The site on this bacterial HIT domain-containing protein poses a mixed chemical problem. Loops bearing tryptophan and methionine offer greasy surface, while close by lie a pair of histidines, charged side chains and exposed backbone. A nanobody has to cover the greasy parts and still satisfy the polar groups it takes away from water. All structures and changes in binding described here are computed predictions, and none has been measured.

Target sequence: MSTLIHQRVEMARAGENPSVVCRLPSGWAVLGDTQVTPGYTILLSDPVVLDLNALSLEERVVYLRDMSIIGDALLEVTGAMLINYETLGNSERALHTHIVPRYADEPDEQRRGPIWMSDTSKTPKFDLERDRELMDRIAQAIQKRLNSLETHS

Starting nanobody: QVQLVESGGGLVQAGGSLRLSCAASRRISDFFAMAWFRQAPGKEREFVAKILLEFNATTYGDSVKGRFTISRDNAEYLVYLQMDSLKPEDTAVYYCAAQESDLGPGNSDDYDYWGQGTQVTVSS

Co-folded model of the target and the binder:
């Protein structure tokens, strides 16, 4: 059965996923459907695999590196205090990682746990017109770091 | 296809208690989250409580915190809302909702499945 991840990656490959920030060696950075915090991004593995352990060690190192590069880019372009990296799989059974910026001015109840444990019922949805400038800044910060890897090897 | 069916609503005096049930046609551990929402006439739908089924972790809206408790059945097909110290302001239609995937974080527009609702009326 095709997962939502398979669908989103197919759309990204076709240039039809409006939330795509950019391609990385291990997959796609996309903004999350609901911006639970500003800049919430997801790394979608491409090729789509079940989980981290379905990747060879070499592939897994690339995925984890790409994940952290997205986090660095978010720290550069947002006012985030830190990044939460959440690689789950119980409900959506294909490899993806939530990359969630966390802010010092979050309400106390929200700040002390995973964002999903707070009341997110009023957070804005992804909106291409509103979010385009942020997406472009994230993409540029990611690409700069990817280019830097090539010059150091 | 997933069906959610609420039950347990009714008329109750202020200060009383009710327990709502939501029966799912599928094992609830397969969902990322299940939640209760409520809607009073002329008002927007309001978040009441959620349970993150991967973590068995609960979150409540400010207006019900300390009075309501969301929980799950050991048989894995029911979610409950225990409502204590009920107030007339709690009068609403209560809806059960389920979010299948962690890709859509659960604001009210992002739940995939909804029940038909059950009326709770709290008289003074």

Residues are numbered sequentially along each chain, without an antibody numbering scheme. At the start, the nanobody's CDR2 lies along the target's Trp116–Ser118 and reaches Asn90 and Ser91. CDR3 meets the target's His96, His98 and the helix carrying Leu4 and Ile5. Each variant is made from the best design so far and compared with it.

## Position 59 in CDR2

Thr59→Val is predicted to be helpful. The binder's threonine hydrogen-bonds to the backbone of the target's Met117 and packs against Met117 and Ser118. Valine, nearly the same shape with a methyl in place of the hydroxyl, gives up the bond and keeps the packing. The binder's framework Phe47 also picks up the target's Ser121. Nonpolar contact beside the methionine seems to be worth more than that hydrogen bond. Val59 is carried forward.

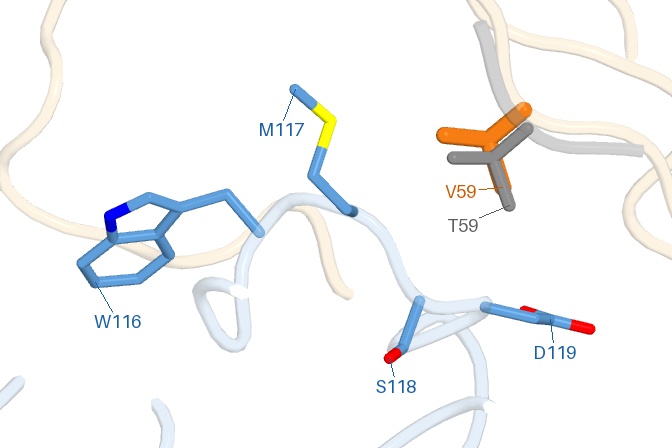
Thr59→Val beside the target's Met117 and Ser118, with the old side chain in gray, the new one in orange and target residues in blue. Each close-up shows one of several predicted models, with close polar atoms joined by dashes; only those that persist from model to model count as bonds in the text.

## Position 55 in CDR2

Phe55→Leu is predicted to be harmless, with no real gain either. The binder's phenylalanine rests on the target's Leu88 and Trp116, whereas leucine rests on Trp116 and Met117. One hydrophobic contact replaces another, which suggests that an aromatic ring is not essential here. The design keeps Phe55.

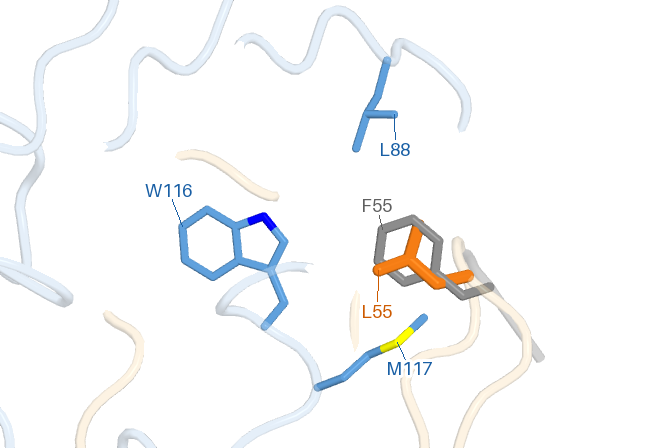
Phe55→Leu near the target's Leu88, Trp116 and Met117.

## Position 107 in CDR3

With Asn107→Phe, predicted affinity is about the same. Asparagine lies against the target's Thr34 and hydrogen-bonds to the Thr123 backbone, while phenylalanine settles on the target's Asp33 and Phe126. Elsewhere in CDR3, Leu103 trades the target's His96 for Arg8 and Ile42, and Pro105 loses the target's Val36 and Trp116. The gains and losses appear to cancel, and Asn107 stays.

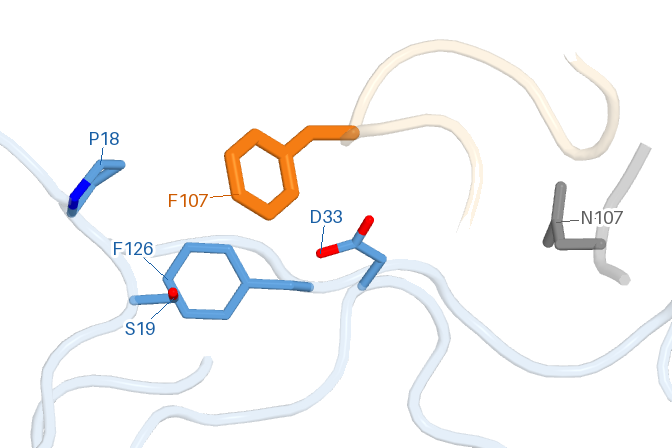
Asn107→Phe near the target's Asp33 and Phe126, with the old binder laid onto the new pose.

## A charge reversal at 54

Glu54→Lys is expected to hurt. This CDR2 glutamate hydrogen-bonds to the backbone of the target's Asn90 and Ser91, and to the Ser91 side chain. Lysine touches both residues but bonds to neither, and the binder's Pro105 loses the target's Trp116. A carboxylate can accept hydrogen bonds from backbone NH groups and lysine's amine cannot, a likely reason for the drop.

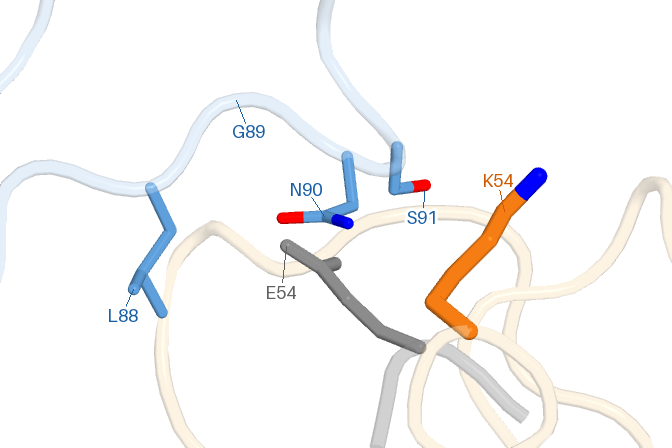
Glu54→Lys beside the target's Asn90 and Ser91.

## Positions 54, 102, 108 and 109

Glu54→Thr/Asp102→His/Ser108→Leu/Asp109→Arg scores far below the best design so far. The variant cannot be placed on the target with confidence, so its contacts are unknown. It removes the acid that bonds to the target's Asn90–Ser91 loop and the one that bonds to His96 and His98. It also puts a positive arginine where Asp109 lay against the target's Lys125. Any of these could contribute, while the binder's Ser108 had little contact to lose.

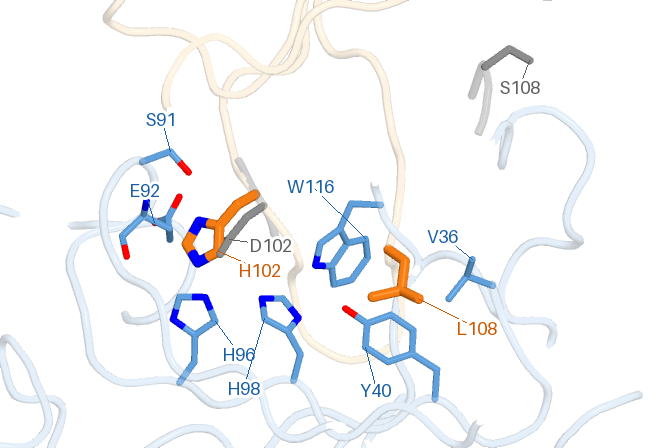
Asp102→His and Ser108→Leu, with the variant laid onto the earlier design's pose and the target's His96, His98 and Trp116 among the residues drawn.

## Isoleucine at 102

Asp102→Ile is predicted to be very harmful, and this change alone leaves the model with no reliable binding arrangement. The CDR3 aspartate hydrogen-bonds to the target's His96 and His98. Isoleucine has no polar group to offer them, so it would probably cover the histidines without giving them a partner.

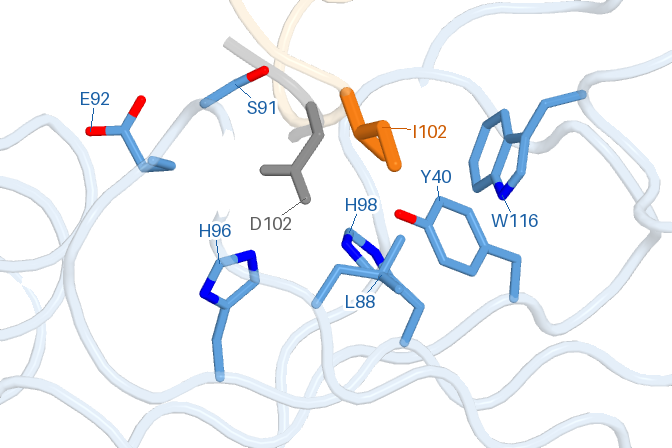
Asp102→Ile near the target's His96 and His98.

## Position 32 and the middle of CDR3

Predicted affinity decreases sharply with Phe32→Met/Ser101→Gly/Asp102→Asn/Gly104→Phe. In CDR1, methionine only grazes the target's Ser91, where phenylalanine packed. Gly101 lacks the hydroxyl that bonded to the target's Glu92, and Asn102 leaves the histidines for the target's Asp33. The new Phe104 reaches the target's Tyr40, His98 and Trp116, but the binder's Leu52 and Pro105 lose hydrophobic contacts. The added ring may displace the loop, though its effect cannot be separated from the lost hydrogen bonds.

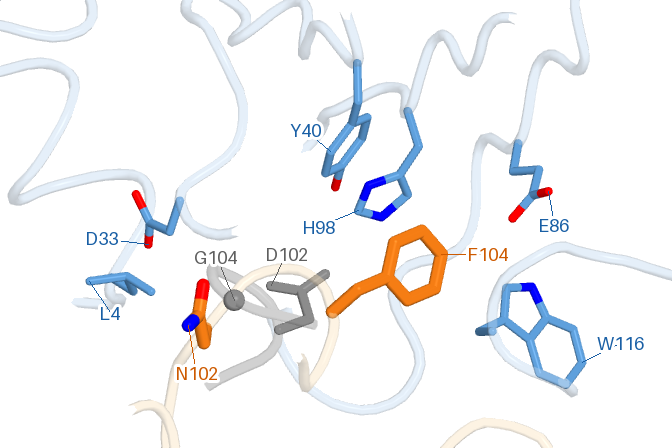
Asp102→Asn and Gly104→Phe near the target's Asp33, Tyr40, His98 and Trp116, with the old binder laid onto the new pose.

## Position 105 in CDR3

Pro105→Met is expected to help. Proline sits among the target's Thr34, Val36, Tyr40, Trp116 and Thr120. Methionine keeps the backbone hydrogen bond to Thr120, though it no longer packs on that residue, and extends to Ile115 while holding the other contacts. The binder's Asp102 also gains the target's Trp116, and its Asn107 gains the target's Lys125. A long, flexible side chain plausibly fills this largely hydrophobic pocket better than a compact ring. Met105 joins the design.

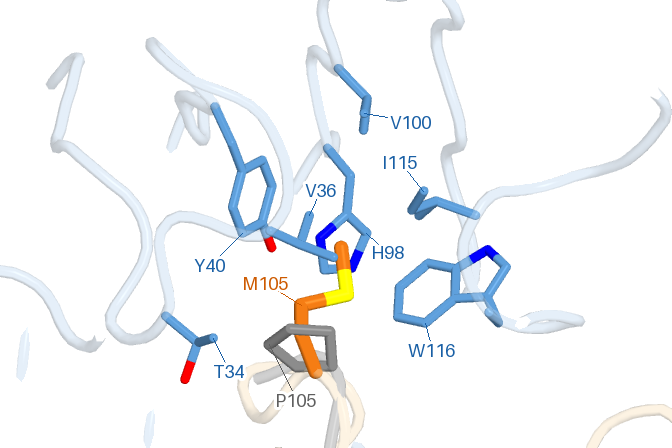
Pro105→Met among the target's Val36, Tyr40, Ile115 and Trp116.

## Positions 58, 100, 102 and 108

Thr58→Ser/Glu100→Arg/Asp102→Glu/Ser108→Glu scores above the best design so far. The binder's Glu100 had little contact, but arginine forms a salt bridge with the target's Glu92 and a hydrogen bond to the Ser91 backbone. Glu102, a carbon longer than aspartate, gives up the bonds to the histidines. It bonds instead to the target's Gly89 backbone and, through its own backbone, to Ser91, while packing on Glu92 and His96.

Nearby, the binder's Glu54 swaps its earlier bonds for one to the target's Asn90 side chain, and Met105 reaches the target's His98. Positions 58 and 108 stay at the fringe. The new polar network is an attractive explanation, but no single change can be credited. All four are carried forward.

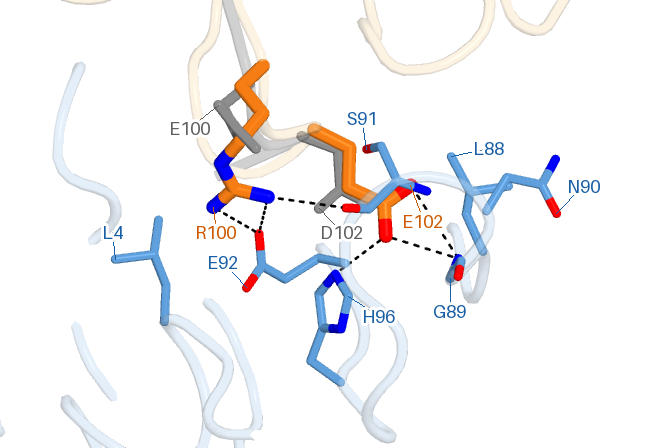
Asp102→Glu and Glu100→Arg beside the target's Gly89, Ser91, Glu92 and His96.

## Positions 55, 102, 105 and 109

Phe55→Ile/Glu102→Asp/Met105→Leu/Asp109→Tyr is expected to hurt badly. Ile55 still meets the target's Trp116, and Asp102 regains the bonds to both histidines. However, Leu105 misses the target's Thr34 and His98, and Tyr109 makes little contact with the target's Lys125. The binder's Arg100 and Asp110 also lose their hydrogen bonds to the target's Ser91 and Thr34, respectively. Bonding to the histidines evidently does not offset the rest.

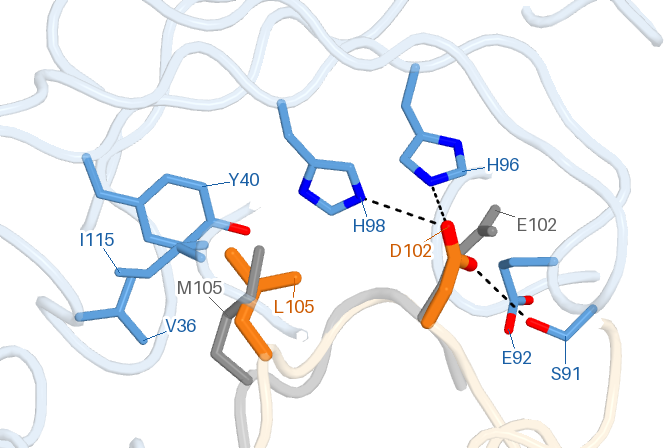
Glu102→Asp and Met105→Leu near the target's Val36, Tyr40, His96 and His98.

## Positions 52, 100, 103 and 107

Leu52→Gly/Arg100→Lys/Leu103→Ile/Asn107→Ser lowers predicted affinity by a wide margin. Glycine removes the CDR2 side chain that covered the target's Trp116 and Met117. Lys100 keeps the positive charge but reproduces neither the salt bridge to the target's Glu92 nor the bond to Ser91. Ile103 stays on the target's Leu4 and Ile5, trading Arg8 and Glu92 for Ile42 and His96, and Ser107 loses the target's Thr123 and Lys125. With losses so widespread, the cost cannot be pinned on one change.

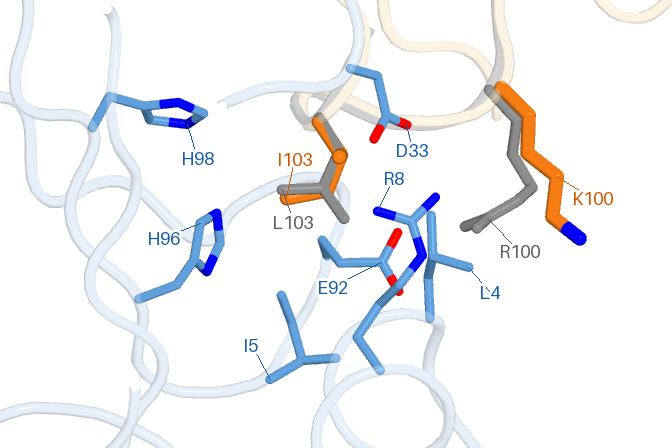
Leu103→Ile and Arg100→Lys near the target's Leu4, Ile5, Arg8 and Glu92.

## Position 58 in CDR2

Ser58→Ala scores level with the best design so far. Both residues only brush the target's Met117, so the hydroxyl seems to matter little. The binder's Glu102 shows additional hydrogen bonds to the target's Asn90 and Ser91, but these bring no predicted benefit. Ser58 remains.

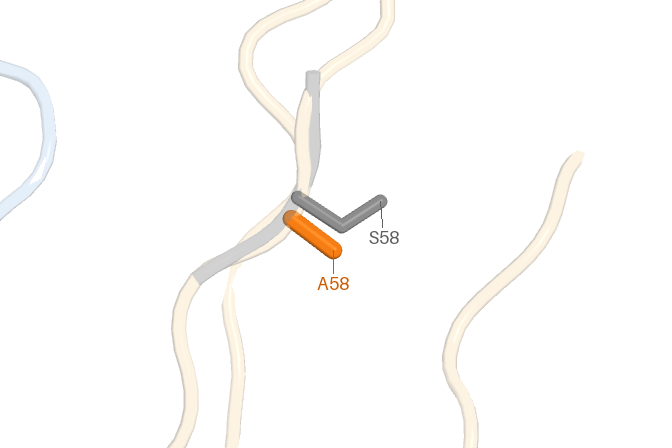
Ser58→Ala, with no target residue close enough to be drawn.

## Positions 54, 100, 102 and 105

Glu54→Ser/Arg100→Glu/Glu102→Asp/Met105→Ile is predicted to be harmful. Ser54 touches the target's Asn90 without bonding to it. Glu100 forfeits the salt bridge and carries the same charge as the target's Glu92, while Asp102 returns to the histidines. Ile105 keeps the target's Val36 and Tyr40 but misses Thr34, His98 and Trp116. The variant thus thins both the polar network and the pocket packing, and either could account for the result.

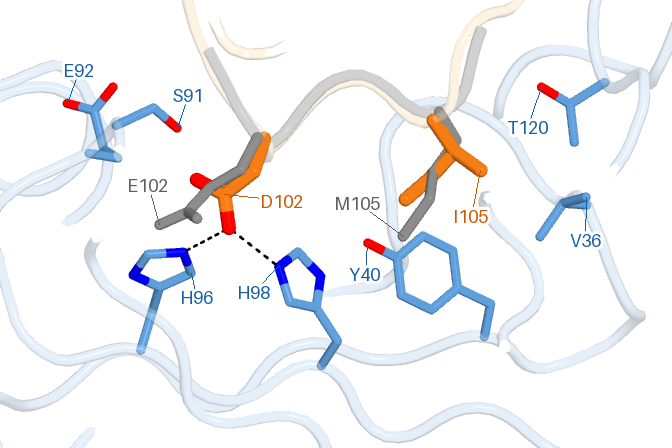
Met105→Ile and Glu102→Asp near the target's Val36, Tyr40, His96 and His98.

## Phenylalanine at 102

With Glu102→Phe, predicted affinity decreases steeply. The ring packs on the target's Leu88, His98 and Trp116, and the backbone bond to Ser91 survives. Gone are the bond to the target's Gly89 and the contacts with Glu92 and His96, and the binder's Met105 slips off the target's Thr34. As with isoleucine, a hydrophobic side chain seems a poor substitute for an acid here, even when it finds surface to cover.

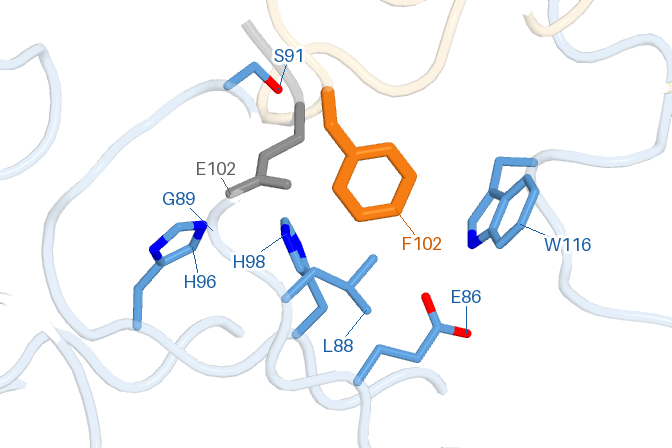
Glu102→Phe among the target's Leu88, Gly89, His98 and Trp116.

## Positions 54 and 100 to 102

Glu54→Gly/Arg100→Asp/Ser101→Ala/Glu102→Tyr scores far below the best design so far. Gly54 loses steady contact, Asp100 cannot pair with the target's Glu92, and Ala101 touches Glu92 without a hydrogen bond. Tyr102 packs much as phenylalanine did and forms new bonds to the target's Glu86 and His98. These apparently fail to make up for dismantling the network along the target's Gly89–Glu92 loop.

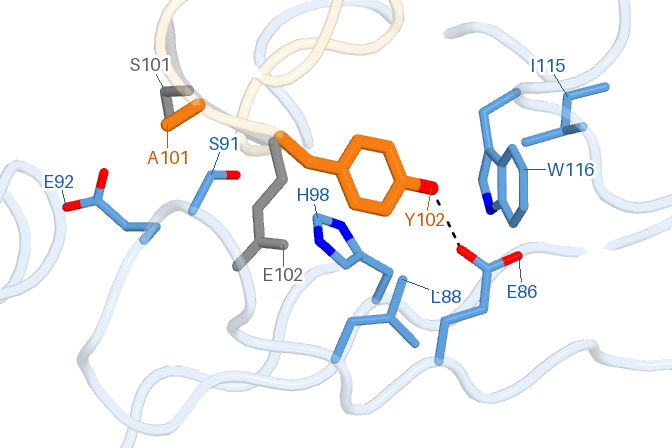
Glu102→Tyr and Ser101→Ala near the target's Glu86, Ser91, Glu92 and His98.

## Position 106 in CDR3

Gly106→Pro is predicted to be highly harmful. Glycine only skims the target's Thr120 and Ser121, and proline ends up loosely beside the target's Arg8 and Asp33. The binder's Gly104 gains a backbone bond to Arg8, but its Arg100 loses the bond to the target's Ser91 and its Glu102 stops packing on Gly89. Direct contacts at 106 explain little. More likely, proline's rigid backbone cannot adopt the loop shape that glycine allows.

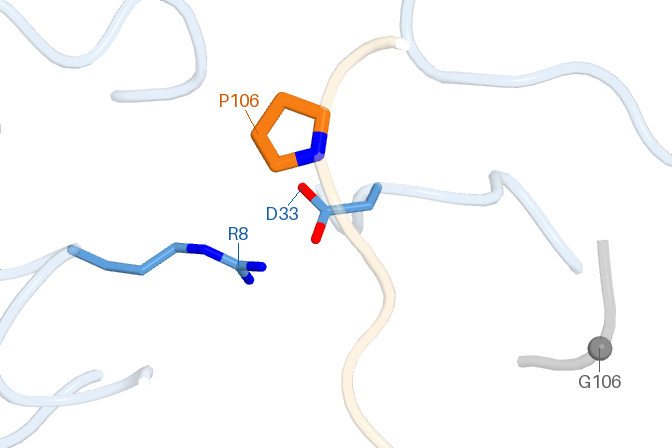
Gly106→Pro near the target's Arg8 and Asp33, with the old binder laid onto the new pose.

## Leucine at 102

Glu102→Leu is expected to hurt. Leucine packs on the target's His98 and Trp116 but loses glutamate's bonds to Gly89 and Ser91. The binder's Gly104 gains a backbone bond to the target's Thr34, while Arg100 loses its bond to Ser91 and Met105 its contact with Thr34. The penalty is smaller than with phenylalanine, but again points to the value of an acid at this position.

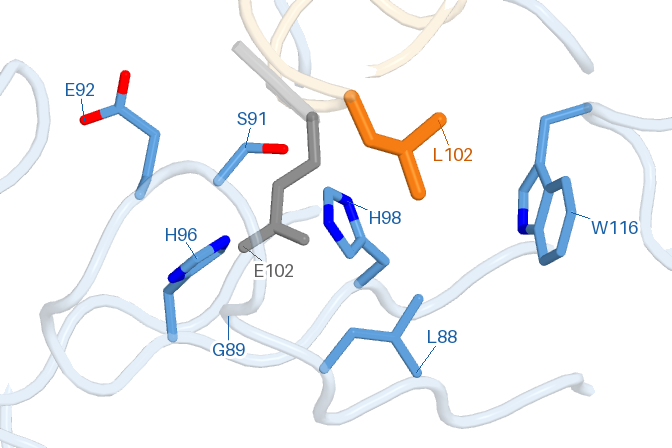
Glu102→Leu near the target's Gly89, Ser91, His98 and Trp116.

## What this target wants

The best design overall carries Thr58→Ser/Thr59→Val/Glu100→Arg/Asp102→Glu/Pro105→Met/Ser108→Glu. It scores far above the starting nanobody, and its interface is predicted with confidence.

Final nanobody: QVQLVESGGGLVQAGGSLRLSCAASRRISDFFAMAWFRQAPGKEREFVAKILLEFNASVYGDSVKGRFTISRDNAEYLVYLQMDSLKPEDTAVYYCAAQRSELGMGNEDDYDYWGQGTQVTVSS

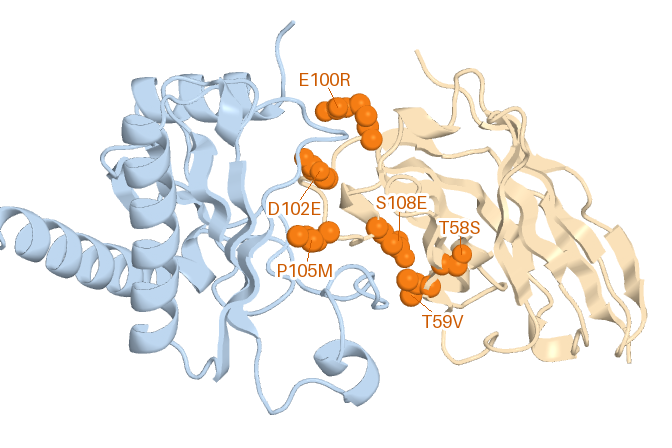
The whole final complex, with the target in pale blue, the binder in pale orange and the side chains that differ from the start as orange spheres.

The predictions favor hydrophobic cover on the target's Trp116 and Met117, supplied by the binder's Phe32, Leu52, Phe55 and Val59, with leucine an acceptable alternative at 55. They also favor a long, flexible methionine at 105, in the pocket lined by the target's Val36, Tyr40 and Trp116. Leucine and isoleucine make fewer contacts there, though neither is tested alone.

Around the target's Gly89–Glu92 loop and histidines, they favor polar partners. Binder position 102 does best with an acid, although no variant isolates glutamate against aspartate. Glu54 bonds to the target's Asn90, and Arg100 and Ser101 engage its Glu92, with the support for those last two coming only from combined changes. The binder's Lys50, bonded to the target's Trp116 and Ser118 backbone, and Asp110, paired with its Lys125, are also part of the interface but are never varied.

The predictions argue against hydrophobic side chains at binder position 102, lysine at 54 and proline in place of Gly106. There is some latitude at 58, which accepts alanine, and at 107, which accepts phenylalanine.